Interviewer: Glu60 seems to be the residue to start with, an acidic side chain on a target helix that both antibody chains reach. What is the target, and what surrounds that residue?

Designer: The target is a DUF2007 domain-containing protein from Bacteroidota. Near Glu60, the same helix carries Lys64, Lys67, Ile68 and Asp71. Glu58 sits on a strand, and Met1, Glu2 and Asp3 form a loop. Every structure and every binding effect here is computed, not measured, and any of them may turn out to be mistaken.

Interviewer: Here are the sequences, with each antibody chain numbered straight along from its first residue.

Target: MEDELKLVFTGSEIEAAFIEELLQENGIGAINRNLLSESIMAGWASGGPEDACELYVEAELAVKAEKIINDYLSSR

Starting design: VH: EVQLQQSGAELVKPGASVKLSCTASGFTSTSFKIHWVKQRPEKGLEWIGRINLSRGSTKYDPKFQDKATITADTSSNTAYLQLSSLTSEDTAVYYCAGQDDDPIKYWGQGTTLTVSS VL: DIQMTQSPASLSASVGETVTITCRASGNVFDYLAWYQQKQGKSPQLLVYNADNLADGVPSRFSGSGSGTQYSLKINSLQPEDFGSYYCQHDLNYPYTFGGGTKLEIK

Modelled complex:
């Protein structure tokens, strides 16, 4: 059984920052990982700006986080 | 088929500590959680905290963090609630409640704790 | 932390009546809302989860509804066995706080 962190969102730096704040407002902490920045620092790039960031949450909160994210995405 | 069996009633003096137990059986999930809930006489339910029975990770309501310590023994599928520095405000029935992948669904029979001089 | 405000605190009703109990959350709980029934001297029992899903074995005269911060439990055609206390609880994030409860008494 996988356990600690699960990926719940992939998107642009701006989108990920907003969604991270949305989750935090609902008591769900997330780890925002900027893959584009890491690739540039390592001397290569992977993916585009629209896939630059990944958000991870504790596994037990993943379904709830996805509900919050999907509710937001469907309402805009 | 999931069953939660709680330890028996306790009568303790103020200032002491007590350790209540809850033994789970019949579950299959490796994410099975035991929640502890307090109910004072003629009062509502208060959520204290929970433990993941196999991993031992805990979460608490902040107002109970200095009062309650939740632990588990994975070999016996038993969760414990330790309450410290007991006062008359700790007199209550304490329930354990079980959660697999769904909401909290299974309840123990409750353990009555009386704190009296 | 999300606070749950439950109303009414007590309610008198007759067998056959329809009653509604409400629960208001201090913030959106995204339908992560459960209802429990507790008969005197007994442990709580799950009635409704995820706002509107009836737990196994619960009679269809019970129903949950609501969204966002406002949720309700409706009991159609009250039966003698329905008298007792009712609690809402959110389970969006920790702590999983309960409402203050509603005592349903026979009139």
């Amino acid at each position: 059984m996988e356990d600690e962190l699960k990926l719940v969102f992939t998107g642009s730096e701006i989108e990920a920052a907003f969604i991270e704040e949305l989750l935090q407002e609902n008591g769900i902490g997330a780890i925002n990982r900027n893959l584009l920045s890491e690739s540039i620092m390592a001397g290569w790039a992977s993916g585009g700006p629209e896939d630059a960031c990944e958000l991870y949450v504790e596994a037990e909160l993943a379904v709830k986080a996805e509900k919050i994210i999907n509710d937001y995405l469907s309402s805009r | 088929e999931v069953q939660l069996q709680q330890s028996g009633a306790e009568l303790v003096k103020p200032g002491a500590s007590v350790k209540l137990s809850c033994t789970a059986s019949g579950f299959t999930s490796t994410s099975f959680k035991i929640h502890w809930v307090k109910q004072r006489p003629e009062k509502g339910l208060e959520w204290i905290g929970r433990i993941n029975l196999s991993r031992g990770s805990t979460k608490y309501d902040p107002k109970f963090q200095d009062k309650a310590t939740i632990t588990a023994d994975t070999s016996s599928n038993t969760a414990y609630l330790q309450l410290s520095s007991l006062t008359s405000e700790d007199t209550a029935v304490y329930y354990c409640a079980g959660q697999d992948d769904d909401p909290i669904k299974y309840w123990g029979q409750g353990t009555t704790l009386t704190v009296s001089s | 932390d999300i606070q749950m405000t439950q109303s009414p605190a007590s309610l008198s009703a007759s067998v056959g009546e329809t009653v509604t109990i409400t629960c208001r959350a201090s913030g959106n709980v995204f339908d992560y809302l459960a209802w429990y029934q507790q008969k005197q001297g007994k442990s709580p029992q799950l009635l409704v989860y995820n706002a509107d899903n009836l737990a196994d074995g619960v009679p269809s005269r019970f129903s949950g509804s609501g969204s966002g911060t406002q949720y309700s439990l409706k009991i159609n055609s009250l039966q003698p066995e329905d008298f007792g206390s009712y609690y809402c609880q959110h389970d969006l994030n920790y702590p999983y706080t309960f409402g203050g409860g509603t005592k349903l008494e026979i009139k």

How does the starting antibody hold on?

Designer: In the model, H:Lys33 and H:Arg50 form salt bridges with the target's Glu60, H:Arg55 with Asp3 and H:Lys59 with Glu58. On the light chain, L:Phe30 covers Asn26, Lys67, Ile68 and Asp71, while L:Tyr32 lies on Lys64. L:Tyr94 both hydrogen-bonds to Glu60 and packs against it. L:Tyr96 hydrogen-bonds to Lys64, as does the backbone of L:Asp91. The side chain of L:Asn93 bonds to the backbone of Asn26.

Interviewer: Take the variant H:Lys59Arg + L:Phe30Gly + L:Tyr32Asn + L:Tyr94Leu. What does it do?

Designer: It is expected to hurt badly, so the starting design stands. H:Lys59 pairs with the target's Glu58, and the three light-chain residues lay aromatic rings over the helix. The model can't place the variant reliably, so its new contacts are unreadable. Arginine keeps the positive charge, so the loss of three rings is the likelier problem, but the group can't be split.

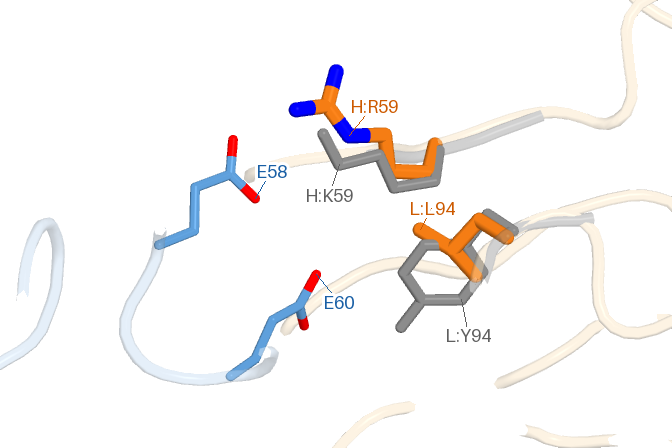
Close-up of H:Lys59Arg and L:Tyr94Leu beside the target's Glu58 and Glu60, with old side chains gray, new ones orange and target residues blue. These views use one predicted model apiece and draw its polar contacts as dashes; the discussion ignores those that don't recur across predictions.

Interviewer: And L:Phe30Pro + L:Asp31Glu + L:Leu92Ser + L:Tyr94Val, again on the starting design?

Designer: This one is also expected to hurt a great deal, and nothing is carried forward. Before the change, L:Phe30 and L:Tyr94 make broad contacts, L:Asp31 just grazes the target's Lys67, and L:Leu92 lightly touches Asn26, Leu61, Lys64 and Ile68. Again there is no trustworthy placement afterwards. Less aromatic and greasy surface is a plausible cause, though no single replacement can be blamed.

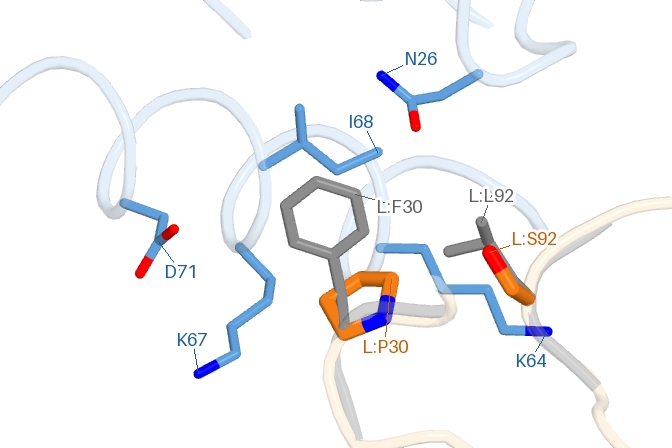
Close-up of L:Phe30Pro and L:Leu92Ser beside the target's Asn26, Lys64, Lys67, Ile68 and Asp71.

Interviewer: What about a single replacement in the second heavy-chain loop, H:Arg55Leu?

Designer: It is expected to make almost no difference, and the starting design is kept. H:Arg55 has a salt bridge with the target's Asp3, whereas the leucine finds no lasting contact. That salt bridge probably contributes little overall.

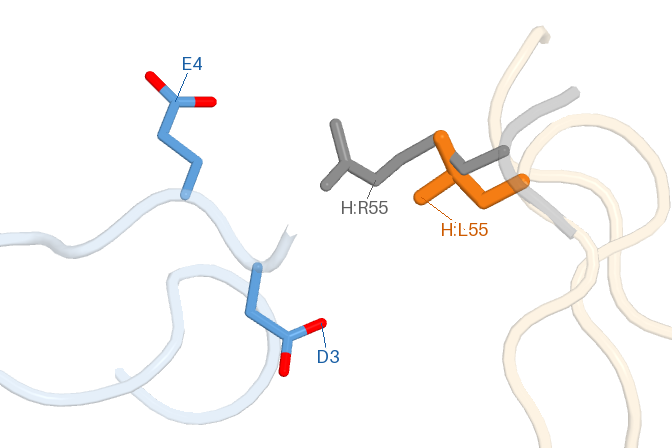
Close-up of H:Arg55Leu beside the target's Asp3 and Glu4.

Interviewer: Now L:Leu92Val, a small trim in the third light-chain loop.

Designer: It is expected to hurt badly, so L:Leu92 stays. The leucine only brushes the target's Asn26, Leu61, Lys64 and Ile68, and the valine variant has no dependable pose to compare. Valine is shorter, so it may fill the space less well, but the light contacts don't really account for so large a loss.

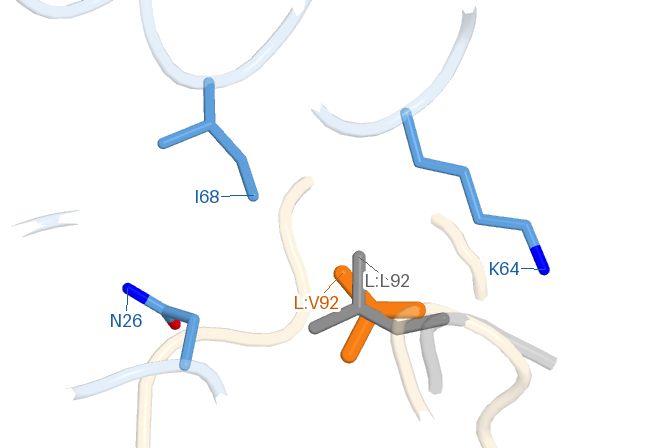
Close-up of L:Leu92Val beside the target's Asn26, Lys64 and Ile68.

Interviewer: L:Tyr94Phe removes just one hydroxyl. What happens?

Designer: It is expected to help greatly, and it becomes the best design so far. L:Tyr94 hydrogen-bonds to the target's Glu60 and packs on it; L:Phe94 gives up the bond but keeps the packing. H:Lys33 now packs on Glu60 too. The ring's contact probably matters more here than the hydroxyl.

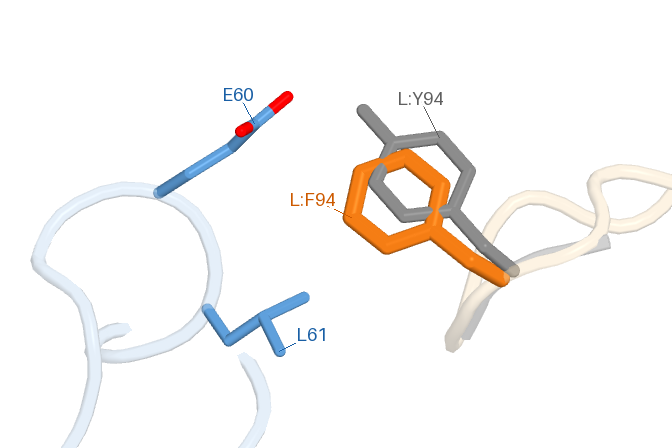
Close-up of L:Tyr94Phe beside the target's Glu60 and Leu61.

Interviewer: With L:Phe94 in place, consider L:Asp91Tyr.

Designer: That is expected to help, and it is carried forward as well. The backbone of residue 91 hydrogen-bonds to the target's Lys64 before and after, so that contact isn't the difference. What appears is a salt bridge between H:Asp102 and Lys64. Removing the acidic side chain of L:Asp91 may leave Lys64 freer to pair with H:Asp102.

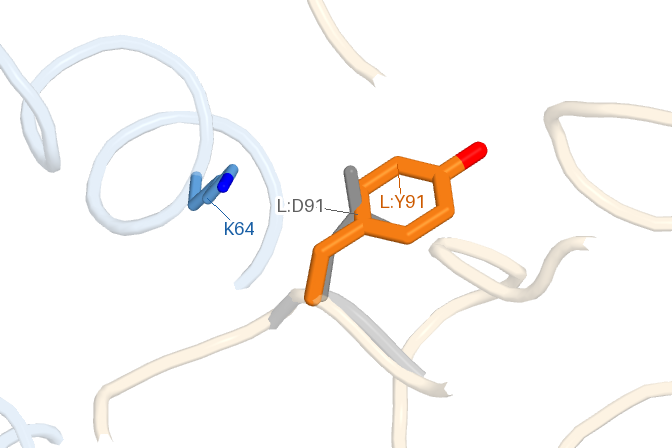
Close-up of L:Asp91Tyr beside the target's Lys64.

Interviewer: Back to the first heavy-chain loop, with H:Lys33His.

Designer: The model expects it to hurt, so H:Lys33 remains. The lysine packs on the target's Glu60, while the histidine only grazes it. H:Arg55 also loses its packing on Met1. Weaker cover over Glu60 is the likely reason.

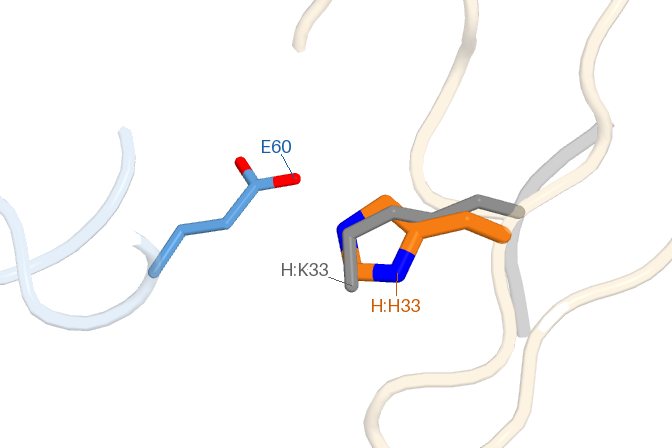
Close-up of H:Lys33His beside the target's Glu60.

Interviewer: Next is H:Ser57Asp, in the second heavy-chain loop.

Designer: It is expected to hurt severely, and the best design so far is unchanged. The serine sits lightly by the target's Met1. The aspartate puts a negative charge close to Glu60, which is also negative, so repulsion is the natural explanation.

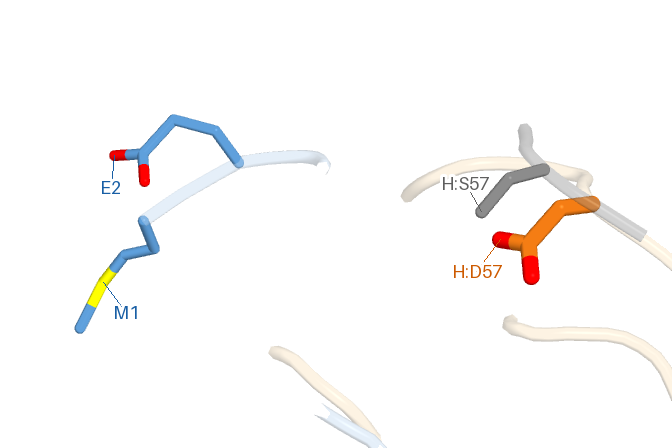
Close-up of H:Ser57Asp beside the target's Met1 and Glu2.

Interviewer: And a greasy residue at the same place, H:Ser57Ile?

Designer: This too is expected to hurt severely, and serine stays. The isoleucine gains packing on the target's Glu2 and Asp3, but H:Arg55 comes off Met1. A bulky, greasy side chain is probably a poor match for two acidic residues.

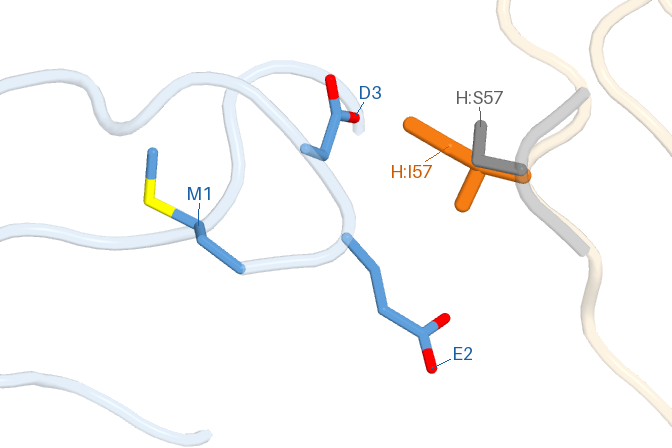
Close-up of H:Ser57Ile beside the target's Met1, Glu2 and Asp3.

Interviewer: How does L:Tyr96Asn fare?

Designer: It is expected to hurt, so L:Tyr96 is kept. The tyrosine hydrogen-bonds to the target's Lys64, and the asparagine makes no steady contact. Asparagine is polar too, but it is probably too small to do the same job.

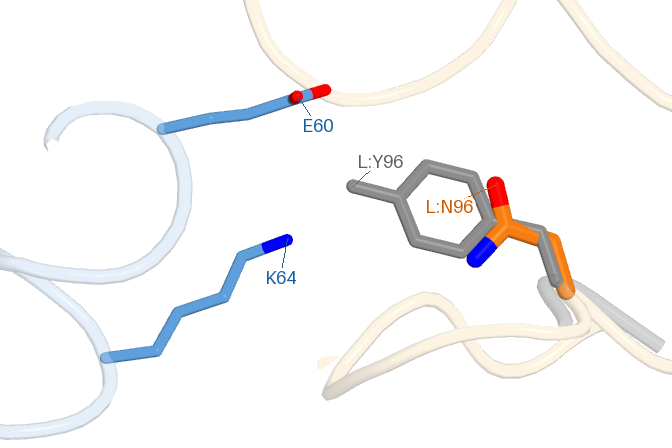
Close-up of L:Tyr96Asn beside the target's Glu60 and Lys64.

Interviewer: L:Tyr91Phe would take the hydroxyl off the tyrosine brought in earlier. Your reading?

Designer: Expect it to hurt; L:Tyr91 stays. The backbone bond to the target's Lys64 is the same in both versions, so the listed contacts don't explain the drop. The hydroxyl seems to be worth something, in a way the model doesn't show.

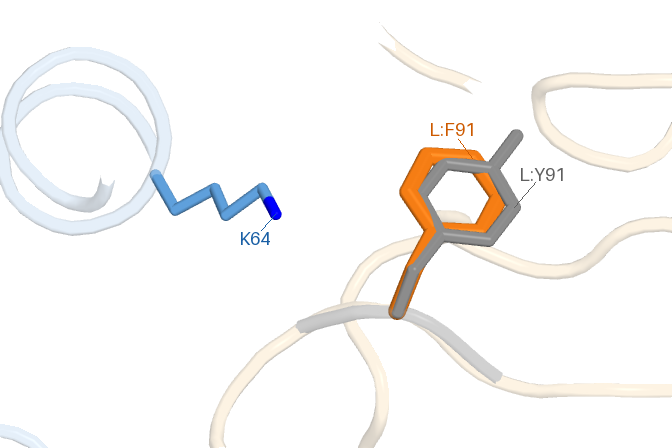
Close-up of L:Tyr91Phe beside the target's Lys64.

Interviewer: What if L:Leu92 grows instead, as L:Leu92Phe?

Designer: It is expected to hurt badly, and leucine is retained. L:Leu92 still touches the target's Asn26, Leu61, Lys64 and Ile68 only lightly, and the phenylalanine variant can't be placed with confidence. With shorter valine also predicted to do badly, the position may simply suit leucine's size.

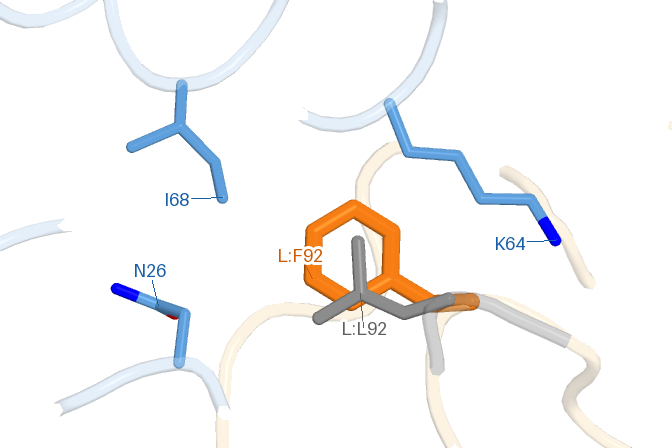
Close-up of L:Leu92Phe beside the target's Asn26, Lys64 and Ile68.

Interviewer: Then L:Phe94Leu, which keeps the residue greasy but drops the ring.

Designer: It is expected to hurt badly, so L:Phe94 holds its place. The phenylalanine packs on the target's Glu60 and Leu61; the leucine has no stable contact. L:Phe30 also loses Lys67, and L:Asn93 loses Gly27. The smaller, ringless side chain probably can't cover the same surface.

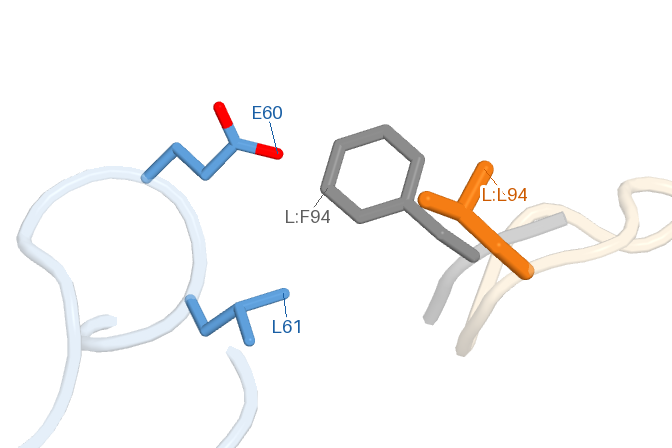
Close-up of L:Phe94Leu beside the target's Glu60 and Leu61.

Interviewer: At the edge of the light chain's footprint, what does L:Phe30Tyr do?

Designer: It is expected to hurt, and L:Phe30 stays. Both rings pack on the target's Lys67, Ile68 and Asp71, but the tyrosine loses Asn26. The added hydroxyl may disturb the fit there.

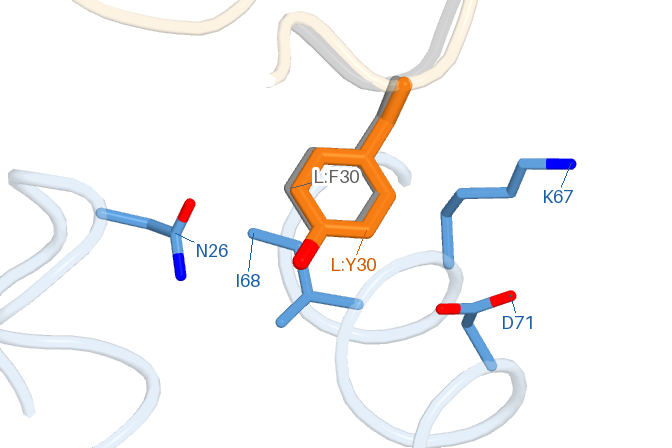
Close-up of L:Phe30Tyr beside the target's Asn26, Lys67, Ile68 and Asp71.

Interviewer: Now a group: H:Ser29Phe + H:Lys33Phe + H:Pro103Val + L:Tyr32Phe.

Designer: Together they are expected to help, and all four are carried forward. H:Phe33 still packs on the target's Glu60. L:Phe32 keeps Lys64 and Lys67 and adds Val63. Residues H:29 and H:103 have no steady contact before or after. Meanwhile H:Asp102 trades its salt bridge with Lys64 for packing, and L:Leu92 now packs there too. Extra greasy contact around Lys64 may be the gain, but credit can't be assigned to any one replacement.

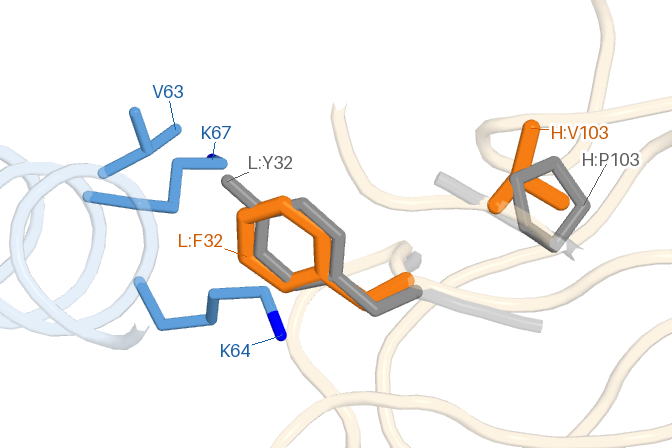
Close-up of L:Tyr32Phe and H:Pro103Val beside the target's Val63, Lys64 and Lys67.

Interviewer: And H:Arg55Ser, on that new best?

Designer: It is expected to leave things about level, so H:Arg55 is kept. The arginine packs on the target's Met1, and its side chain hydrogen-bonds to the backbone of Glu2. The serine keeps only the Met1 contact. As with leucine here, the lost polar contact seems to count for little.

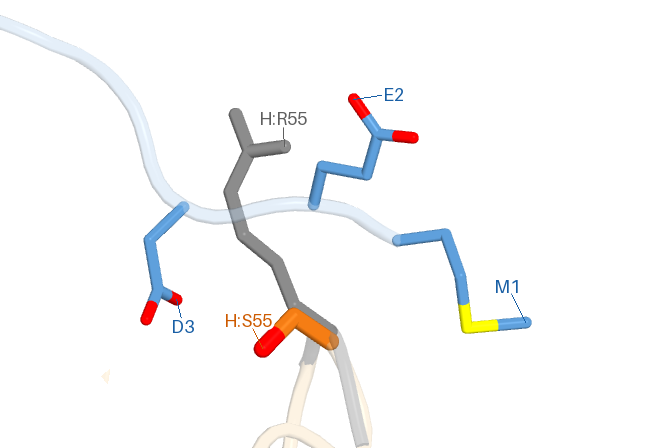
Close-up of H:Arg55Ser beside the target's Met1, Glu2 and Asp3.

Interviewer: So which design comes out on top?

Designer: The one carrying H:Ser29Phe + H:Lys33Phe + H:Pro103Val + L:Tyr32Phe + L:Asp91Tyr + L:Tyr94Phe. It is predicted to be far better than the start, with a confidently modelled interface.

Final design: VH: EVQLQQSGAELVKPGASVKLSCTASGFTFTSFFIHWVKQRPEKGLEWIGRINLSRGSTKYDPKFQDKATITADTSSNTAYLQLSSLTSEDTAVYYCAGQDDDVIKYWGQGTTLTVSS VL: DIQMTQSPASLSASVGETVTITCRASGNVFDFLAWYQQKQGKSPQLLVYNADNLADGVPSRFSGSGSGTQYSLKINSLQPEDFGSYYCQHYLNFPYTFGGGTKLEIK

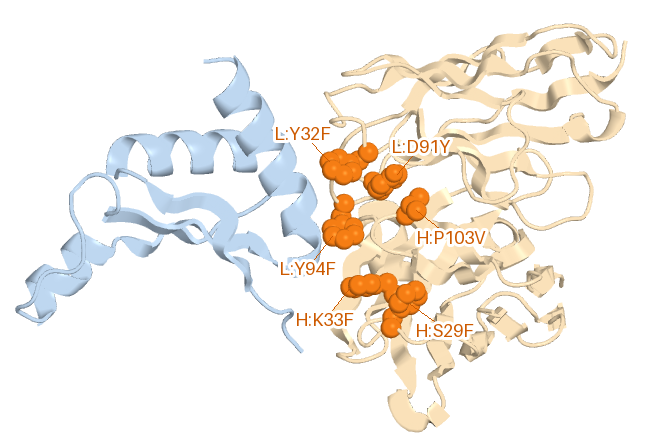
The whole final complex, with the target pale blue, the binder pale orange and the side chains that differ from the start shown as orange spheres.

Interviewer: What, then, does this target want from a binder?

Designer: The predictions favor a light chain that lays aromatic rings along the helix. L:94 wants phenylalanine on Glu60 and Leu61: tyrosine is predicted to be much weaker, and leucine fails. L:30 also favors phenylalanine over tyrosine. L:32 accepts phenylalanine, though that is seen only within a group. L:92 favors leucine, neither shorter valine nor larger phenylalanine. Around Lys64, tyrosine is favored at both L:91 and L:96.

On the heavy chain, H:33 should cover Glu60. Lysine does so better than histidine, and phenylalanine does so in the winning group. H:57 should stay a small serine, avoiding both negative charge and greasy bulk beside the acidic loop. H:55 is tolerant, so it is a poor place to look for gains. H:Arg50 bridges Asp3 and Glu60, H:Lys59 pairs with Glu58, and L:Asn93 holds the backbone of Asn26. Those contacts look worth keeping, but H:50 and L:93 are never varied, and H:59 changes only as part of a group.